# Editing a minibinder against a HigA antitoxin

The target is a HigA family addiction module antitoxin from Gammaproteobacteria.

Target sequence: MAELANVHPGDVLREEFIAPMGLSLRNVADASDLLRDDSTSLMEGRRPVDADIARRLSQFSGTSVQFWLGLQADYYLEEVQRAQVA

Starting binder: SRSILYYRLQRQGKDNPNVREQVFELAIFFYKHGNYERAEALIEALKTLYDPEEVAKEYERRKKEAA

Structure prediction before any mutation:
Amino acid sequence: MAELANVHPGDVLREEFIAPMGLSLRNVADASDLLRDDSTSLMEGRRPVDADIARRLSQFSGTSVQFWLGLQADYYLEEVQRAQVA
Amino acid sequence: SRSILYYRLQRQGKDNPNVREQVFELAIFFYKHGNYERAEALIEALKTLYDPEEVAKEYERRKKEAA
């Protein structure tokens, strides 16, 4: 019945870092050195996390670059698995 | 309510070692920002899948490095 949506790294950023901590888009963009439009695209799942974005998010959050790249890799692997079931 | 990574850990934790690491890192992020309730919830989730004593030891180690 209810299938869990695939987890984009932007979902994690939005739901775990921004929303619970009361951060604004400006705070995230300023701290991560990302343009506001890039931050919005990422949080809406329209932009993947590449190495440069992972580095910037790592600087913002104090998490590792591997945290963010791993989330992106997990997203791709799940997409492949969902395509095989379809 | 529950973290997105909590649910991913429950689905994939033993099959995807990246998720274990990701949950530890998120817990430390919450700890560093004073969100102890969310940090502890993630640690308790890890204890459901891994040895509780080893999880607690690793959490304390990471807290010290974050200080």
């Amino acid at each position: 019945m209810a299938e869990l949506a695939n987890v984009h790294p932007g979902d994690v950023l939005r739901e775990e870092f921004i929303a619970p901590m009361g951060l604004s888009l400006r705070n995230v963009a300023d701290a991560s050195d990302l343009l506001r439009d890039d931050s919005t695209s990422l949080m809406e799942g329209r932009r993947p996390v590449d190495a440069d974005i992972a580095r910037r998010l790592s600087q913002f959050s104090g998490t590792s670059v591997q945290f963010w790249l791993g989330l992106q890799a997990d997203y791709y692997l799940e997409e492949v698995q969902r395509a095989q079931v379809a | 309510s529950r973290s997105i990574l909590y649910y991913r850990l429950q689905r994939q934790g033993k099959d995807n070692p990246n998720v274990r690491e990701q949950v530890f890192e998120l817990a430390i992020f919450f700890y560093k920002h004073g969100n102890y309730e969310r940090a502890e919830a993630l640690i308790e989730a890890l204890k459901t899948l891994y040895d509780p004593e080893e999880v607690a030891k690793e959490y304390e180690r990471r807290k010290k490095e974050a200080a």

None of these binders has been made or tested, so every structure and outcome here is a prediction.

## Ile4Tyr and Arg8Tyr

Swap in tyrosine for both Ile4 and Arg8, in the binder's first helix, and predicted binding ends up weaker than for the starting design, which remains the incumbent.

Tyr4 keeps isoleucine's contacts, packing against the target's Val7, Asp11 and Glu15 and hydrogen bonding to Glu16 through its backbone. Tyr8 still touches target Val7 but gives up arginine's hydrogen bond to that residue's backbone and its salt bridge to Asp74. The binder's Gln22 also lets go of Asp74, bonding to the backbone of target Phe67 instead. Leaving that aspartate with fewer partners is a plausible cost.

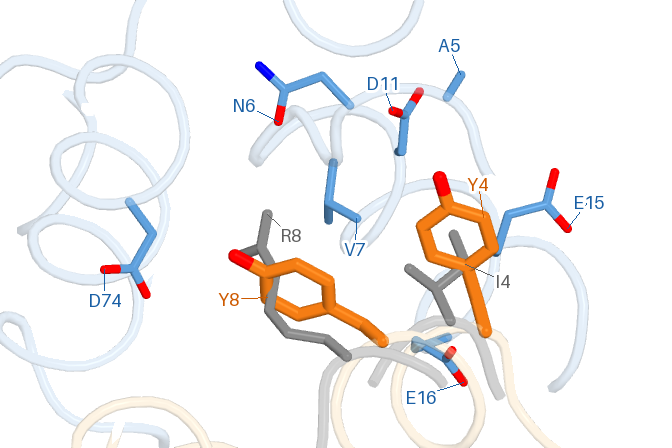
Tyrosines at binder positions 4 and 8 near target Val7, Glu16 and Asp74, with old side chains gray, new ones orange and target residues blue. These views use one predicted model apiece and draw its polar contacts as dashes; only those that persist from model to model count as bonds in the text.

## Arg8Ile and Glu25Asp

With isoleucine in place of Arg8 and aspartate in place of Glu25, the modelled complex binds far less tightly than the incumbent.

No reliable pose emerges, so only the old contacts offer clues. Glu25, in the second helix, hydrogen bonds to the side chain and backbone of target Ser64 and lies against Thr63 and Phe67. Aspartate may be too short for this, while isoleucine cannot replace Arg8's salt bridge.

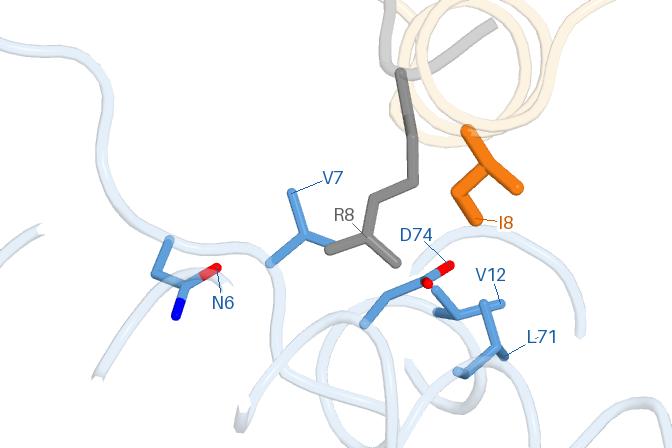
Isoleucine in place of binder Arg8, near target Val7 and Asp74.

## Ile4Met, Leu5Ala and Leu26Tyr

Given methionine in place of Ile4, alanine in place of Leu5 and tyrosine in place of Leu26, the candidate is expected to fall far short of the incumbent in binding.

Its placement is uncertain. In the incumbent, Leu5 in the first helix rests on target Phe67, and Leu26 in the second rests on Glu16 and Phe17. Alanine could leave a gap and tyrosine could crowd its neighbors, though methionine may also contribute.

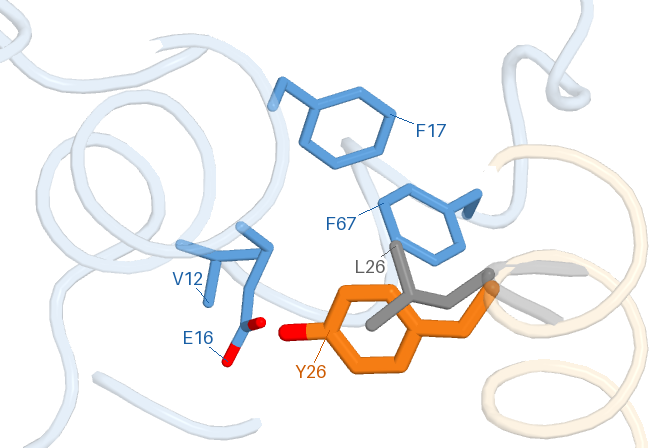
Tyrosine in place of binder Leu26, overlaid on the incumbent's pose near target Glu16 and Phe17.

## Glu25Ile and Phe29Met

Isoleucine in place of Glu25 and methionine in place of Phe29, versus the incumbent: a large predicted binding advantage to the incumbent.

The candidate finds no convincing position on the target. Phe29, a helical turn beyond Glu25, normally packs against target Phe17, Met21 and Ser61. Methionine is hydrophobic but lacks the ring's flat face, and isoleucine's side chain cannot hydrogen bond to target Ser64.

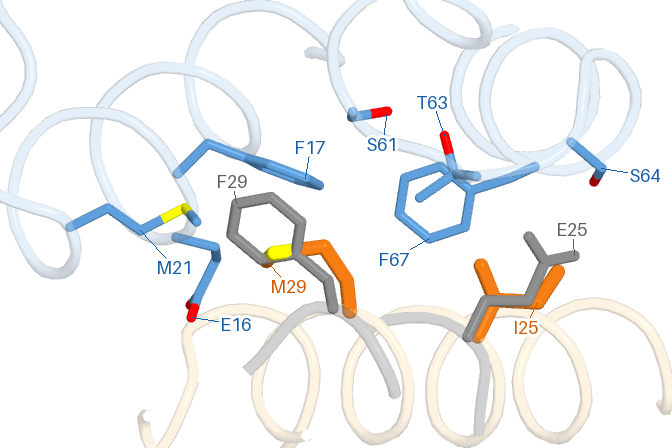
Isoleucine at binder position 25 and methionine at 29, near target Phe17, Met21 and Ser64.

## Leu5Arg and Glu25Asp

Put arginine in place of Leu5 and aspartate in place of Glu25, and the result is a weaker predicted binder, docked differently.

Arg5 leaves leucine's spot on target Phe67 to form salt bridges with Glu3 and Glu79, though it also sits near the like-charged Arg82. Asp25 makes no lasting contact. The new charge pairs apparently do not compensate for the original fit.

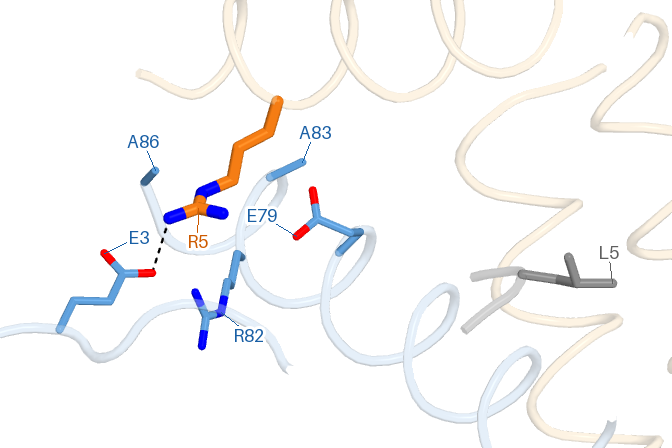
Arginine in place of binder Leu5 near target Glu3, Glu79 and Arg82, with the old binder overlaid on the new pose.

## Glu25Ala and Arg38Ile

The complex carrying alanine in place of Glu25 and isoleucine in place of Arg38 is predicted to be much weaker than the incumbent.

There is no trustworthy pose to inspect. Alanine removes the carboxylate that held target Ser64, while isoleucine shortens a third-helix side chain that reached Pro20. Glu25 is becoming a suspect, but it has never changed alone.

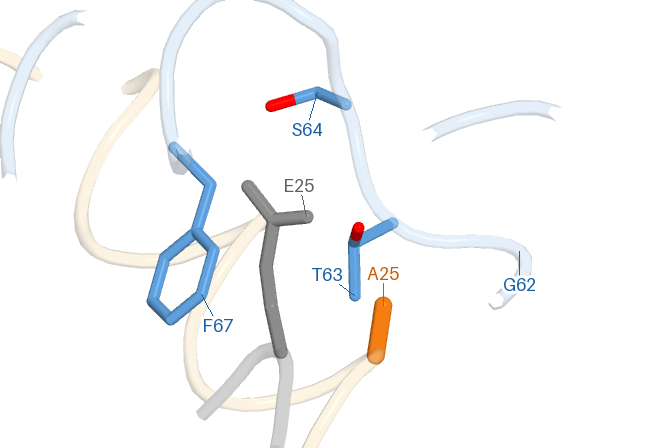
Alanine in place of binder Glu25, near target Ser64 and Phe67.

## Tyr7Ala and Arg8Lys

Given alanine in place of Tyr7 and lysine in place of Arg8, the candidate is expected to surpass the incumbent in binding. Both edits carry forward.

Neither residue at binder position 7 touches the target steadily. Lys8 loses arginine's hydrogen bond to target Val7 but keeps the Asp74 salt bridge and packs against Val7, Leu71 and Asp74. The backbone of binder Leu5 also gains a hydrogen bond to target Glu16. Lysine's slim, positively tipped chain may suit this partly greasy, partly acidic site, although removing the neighboring ring could matter too.

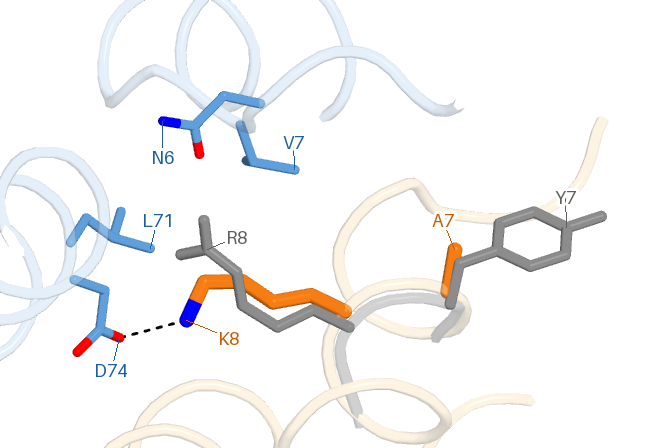
Alanine at binder position 7 and lysine at 8, near target Val7, Leu71 and Asp74.

## Val19Ile, Glu25Lys and Leu26Ile

Isoleucine in place of both Val19 and Leu26, with lysine in place of Glu25: the predicted binding contest goes to the new incumbent by a wide margin.

All three sit in the second helix, and the resulting pose is unresolved. Val19 only grazed target Asp74. Lysine reverses the charge facing Ser64 and cannot accept hydrogen bonds as glutamate does, while isoleucine's earlier branch may fit poorly against target Glu16 and Phe17.

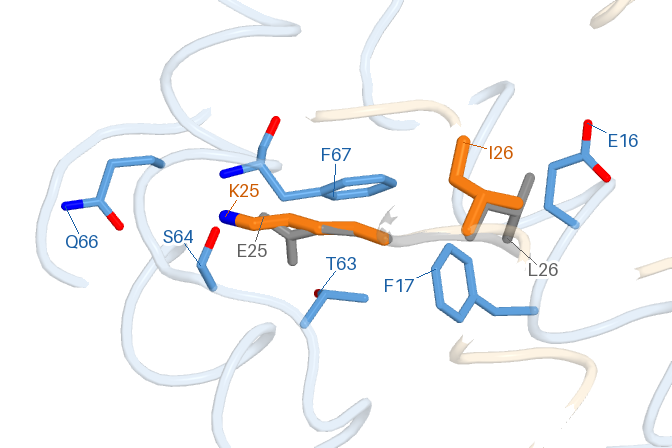
Lysine at binder position 25 and isoleucine at 26, overlaid on the incumbent's pose near target Phe17 and Ser64.

## Gln22Arg, Glu25Asp and Phe29Gln

Swap in arginine for Gln22, aspartate for Glu25 and glutamine for Phe29, and the binder ends up far weaker in the prediction.

It has no dependable pose. Gln22, also in the second helix, had packed against target Phe67 and Leu71 while hydrogen bonding to Asp74. Arginine might pair with that aspartate, but it is bulkier, and it arrives alongside a shortened acid and a polar replacement for the ring facing target Phe17.

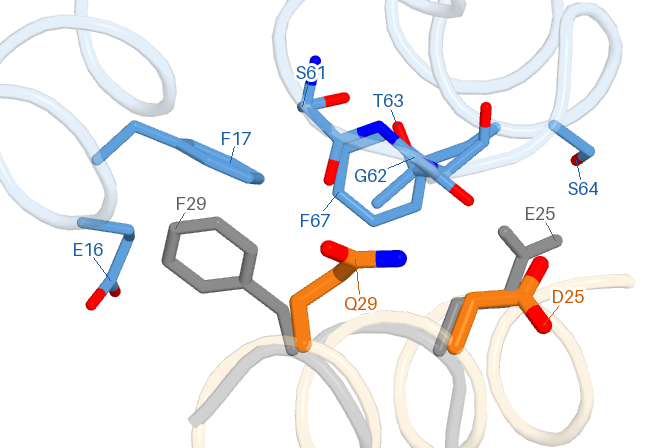
Aspartate at binder position 25 and glutamine at 29, overlaid on the incumbent's pose near target Phe17 and Ser64.

## Leu5Phe, Glu25Ala and Phe29Ile

With phenylalanine in place of Leu5, alanine in place of Glu25 and isoleucine in place of Phe29, the computed complex holds together much less tightly than the incumbent.

Phe5 trades target Phe67 for Val12, Glu16 and Leu71. Ala25 still touches Phe67 but loses the Ser64 hydrogen bonds, and Ile29 meets Thr63 instead of Phe17, Met21 and Ser61. New links from binder Gln12 to target Asp74 and from binder Arg38 to target Glu16 seem unable to offset these losses.

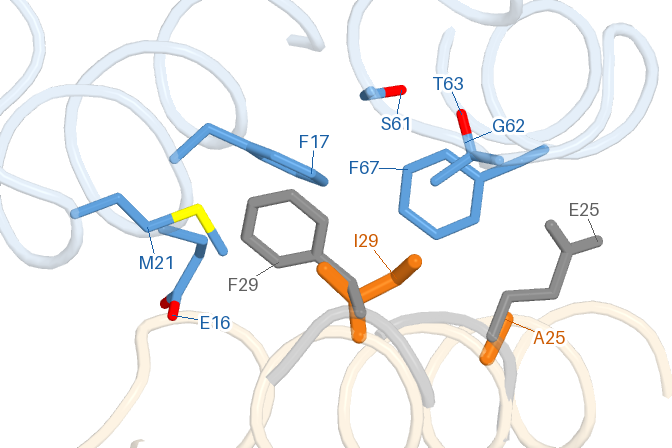
Alanine at binder position 25 and isoleucine at 29, near target Phe17, Thr63 and Phe67.

## Ser3Asn and Phe30Ile

Given asparagine in place of Ser3 and isoleucine in place of Phe30, expected binding falls short of the incumbent's.

Ser3, in the opening loop, hydrogen bonds to target Glu16, whereas Asn3 merely rests against it. In the second helix, Ile30 loses phenylalanine's faint contact with target Glu16 and Pro20. These small losses may add up, even though binder Arg38 gains a salt bridge to Glu16.

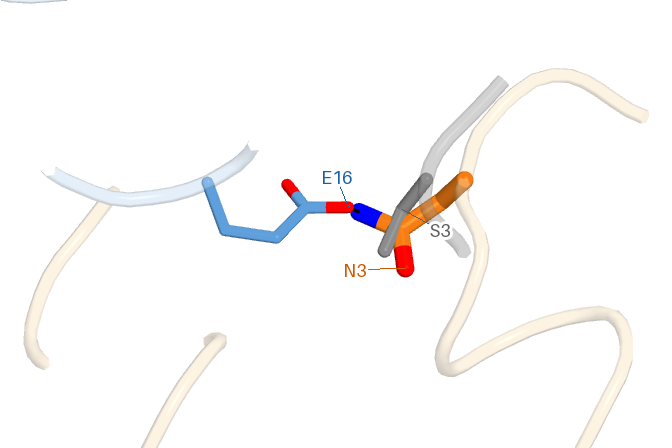
Asparagine in place of binder Ser3, beside target Glu16.

## Ile4Asp, Gln22Met and Leu26Phe

Aspartate in place of Ile4, methionine in place of Gln22 and phenylalanine in place of Leu26, against the incumbent: predicted binding strongly favors the incumbent.

No clear docking arrangement appears. Ile4 lay among the target's Asp11, Glu15 and Glu16, which would probably repel another acid. Methionine lacks glutamine's amide for bonding to target Asp74, and phenylalanine may overfill leucine's space beside Phe17.

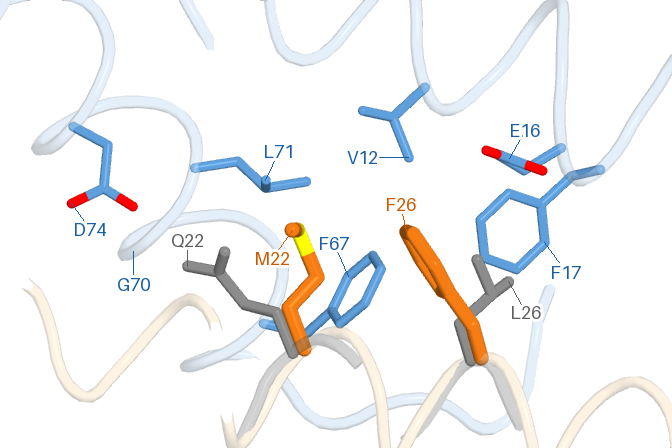
Methionine at binder position 22 and phenylalanine at 26, overlaid on the incumbent's pose near target Phe17, Phe67 and Asp74.

## Asn16Leu, Glu25Lys and Phe30Leu

Put leucine in place of both Asn16 and Phe30, and lysine in place of Glu25, and the candidate is modelled as a much weaker binder.

Again the pose is uncertain. Asn16, in the loop after the first helix, had hydrogen bonded to target Asp74, which leucine's side chain cannot do. With lysine facing target Ser64, two polar attachments are at risk together. Phe30 had little contact to lose.

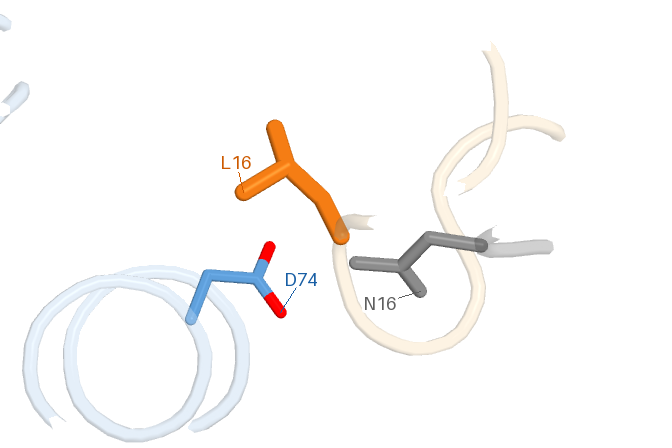
Leucine in place of binder Asn16, overlaid on the incumbent's pose beside target Asp74.

## Gln22Phe, Glu25Asp and Phe29Glu

The complex with phenylalanine in place of Gln22, aspartate in place of Glu25 and glutamate in place of Phe29 is predicted to bind far less tightly than the incumbent.

The binder cannot be placed with confidence. These edits plausibly invert the pattern the second helix needs, putting a nonpolar ring by target Asp74 and a charge by the hydrophobic Phe17 and Met21, while shortening the reach to Ser64.

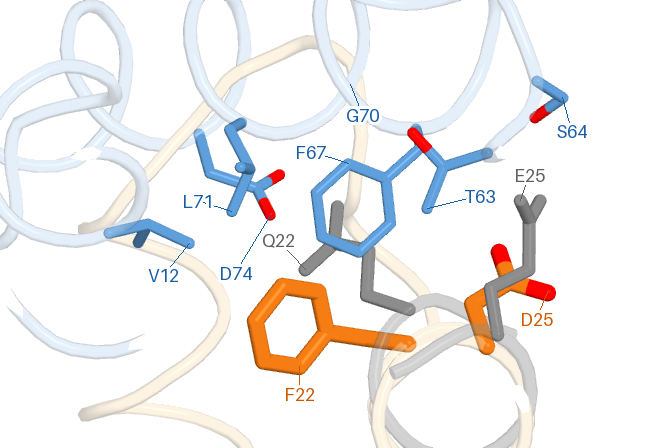
Phenylalanine at binder position 22 and aspartate at 25, overlaid on the incumbent's pose near target Ser64, Phe67 and Asp74.

## Ile4Leu, Gln12Tyr and His33Asn

Given leucine in place of Ile4, tyrosine in place of Gln12 and asparagine in place of His33, the candidate is expected to outbind the incumbent. All three edits are kept.

Leu4 does much as isoleucine did, packing on target Asp11 and Glu15 and keeping the backbone bond to Glu16. Further along the first helix, Gln12 only brushed target Glu78, but Tyr12 packs against it and hydrogen bonds to Glu78 and Arg82. Asn33, in the second helix, loses histidine's contact with target Met21. Tyrosine's reach and hydroxyl offer the likeliest explanation, though no candidate isolates it.

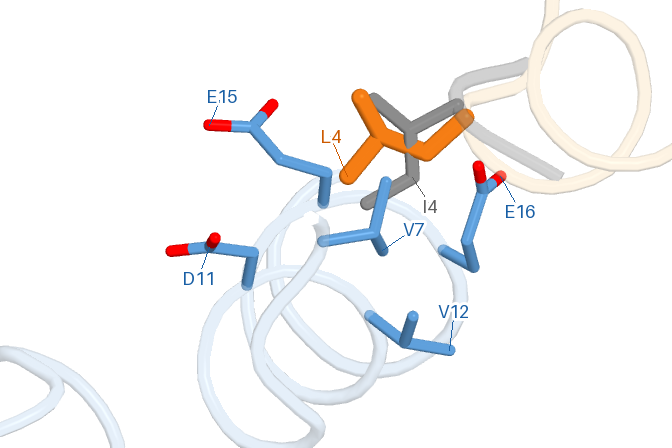
Leucine in place of binder Ile4, near target Val7, Asp11, Glu15 and Glu16.

## Arg2Pro, Asn35Leu and Tyr50Phe

Proline in place of Arg2, leucine in place of Asn35 and phenylalanine in place of Tyr50, versus the incumbent: the predicted binding advantage goes to the candidate, which takes over with all three.

These are loop positions that had no steady target contact, and only Leu35 now approaches, brushing target Pro20 and Met21. Elsewhere, binder Asn18 gains packing and a hydrogen bond with target Asp74, while Tyr12 loses its bond to Arg82. The edited residues' contacts do not explain the gain.

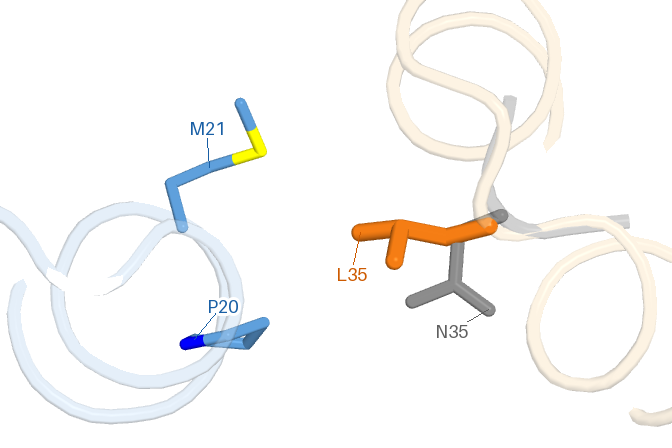
Leucine in place of binder Asn35, near target Pro20 and Met21.

## Ser3Asn, Gln22Leu and Leu26Glu

Swap in asparagine for Ser3, leucine for Gln22 and glutamate for Leu26, and predicted binding ends up far weaker.

This time Asn3 keeps the hydrogen bond to target Glu16. Leu22 packs against target Phe67, Gly70 and Leu71 but forfeits the bond to Asp74. Glu26 loses contact with target Phe17 and brings its negative charge close to Glu16. That repulsion and the missing hydrogen bond probably outweigh some extra packing by the first helix.

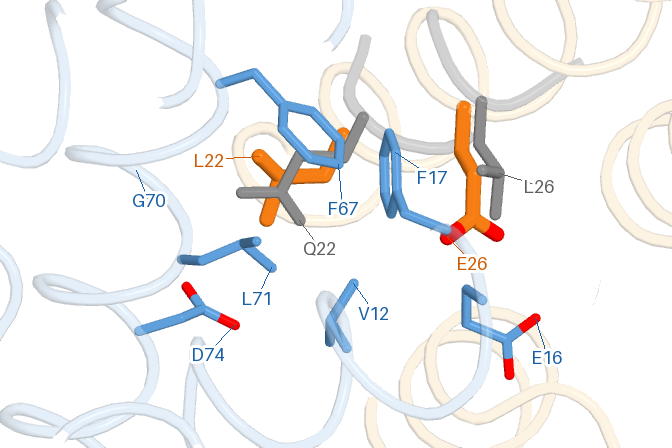
Leucine at binder position 22 and glutamate at 26, near target Glu16, Phe67 and Asp74.

## Lys8Arg, Arg11Ile and Phe30Tyr

With arginine in place of Lys8, isoleucine in place of Arg11 and tyrosine in place of Phe30, the modelled complex binds less tightly, and the incumbent stays.

Arg8 touches target Val7 but lacks lysine's salt bridge to Asp74, although arginine made one in the starting design. Ile11, in the same helix, preserves packing against the target's Leu4. Tyr30 adds hydrogen bonds to target Glu16, but binder Ser3 loses its own, and Tyr12 and Asn18 shed some packing. The lost salt bridge is a reasonable suspect.

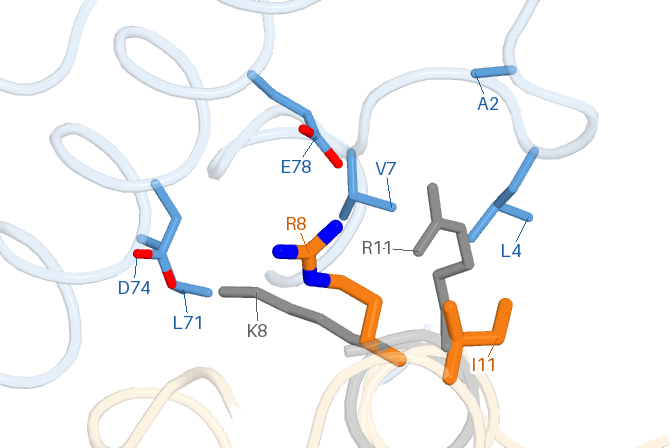
Arginine at binder position 8 and isoleucine at 11, near target Leu4, Val7 and Asp74.

## The final design

The best design carries Pro2, Leu4, Ala7, Lys8, Tyr12, Asn33, Leu35 and Phe50. It is predicted to bind far better than the start, with a confidently modelled interface in which Asn33 does reach target Met21.

Final binder: SPSLLYAKLQRYGKDNPNVREQVFELAIFFYKNGLYERAEALIEALKTLFDPEEVAKEYERRKKEAA

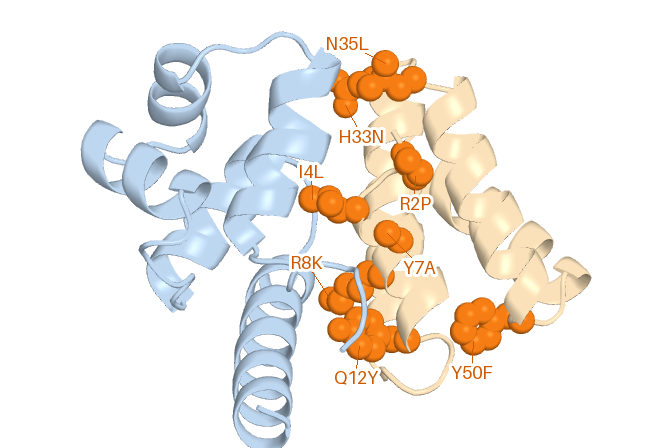
The final complex, with the target pale blue, the binder pale orange and side chains that differ from the start as orange spheres.

## What this target wants

The predictions favor keeping the core of the binder's second helix: glutamine at 22 to span target Phe67, Leu71 and Asp74, glutamate at 25 to hydrogen bond with Ser64, leucine at 26 against Glu16 and Phe17, and phenylalanine at 29 against Phe17, Met21 and Ser61. Every candidate that altered one of these fared worse, though always with several edits at once.

They also favor surrounding target Asp74 with polar partners, here the binder's Lys8, Asn16, Asn18 and Gln22. At the start of the chain, Ser3 and the backbone at position 4 hold target Glu16, leucines at 4 and 5 supply packing, and Tyr12 extends the interface to target Glu78.

The changes to avoid, on these predictions, are acids at binder positions 4 and 26 near the target's own acids, nonpolar replacements for Asp74's partners, a shorter, nonpolar or positive side chain at 25, and loss of the ring at 29.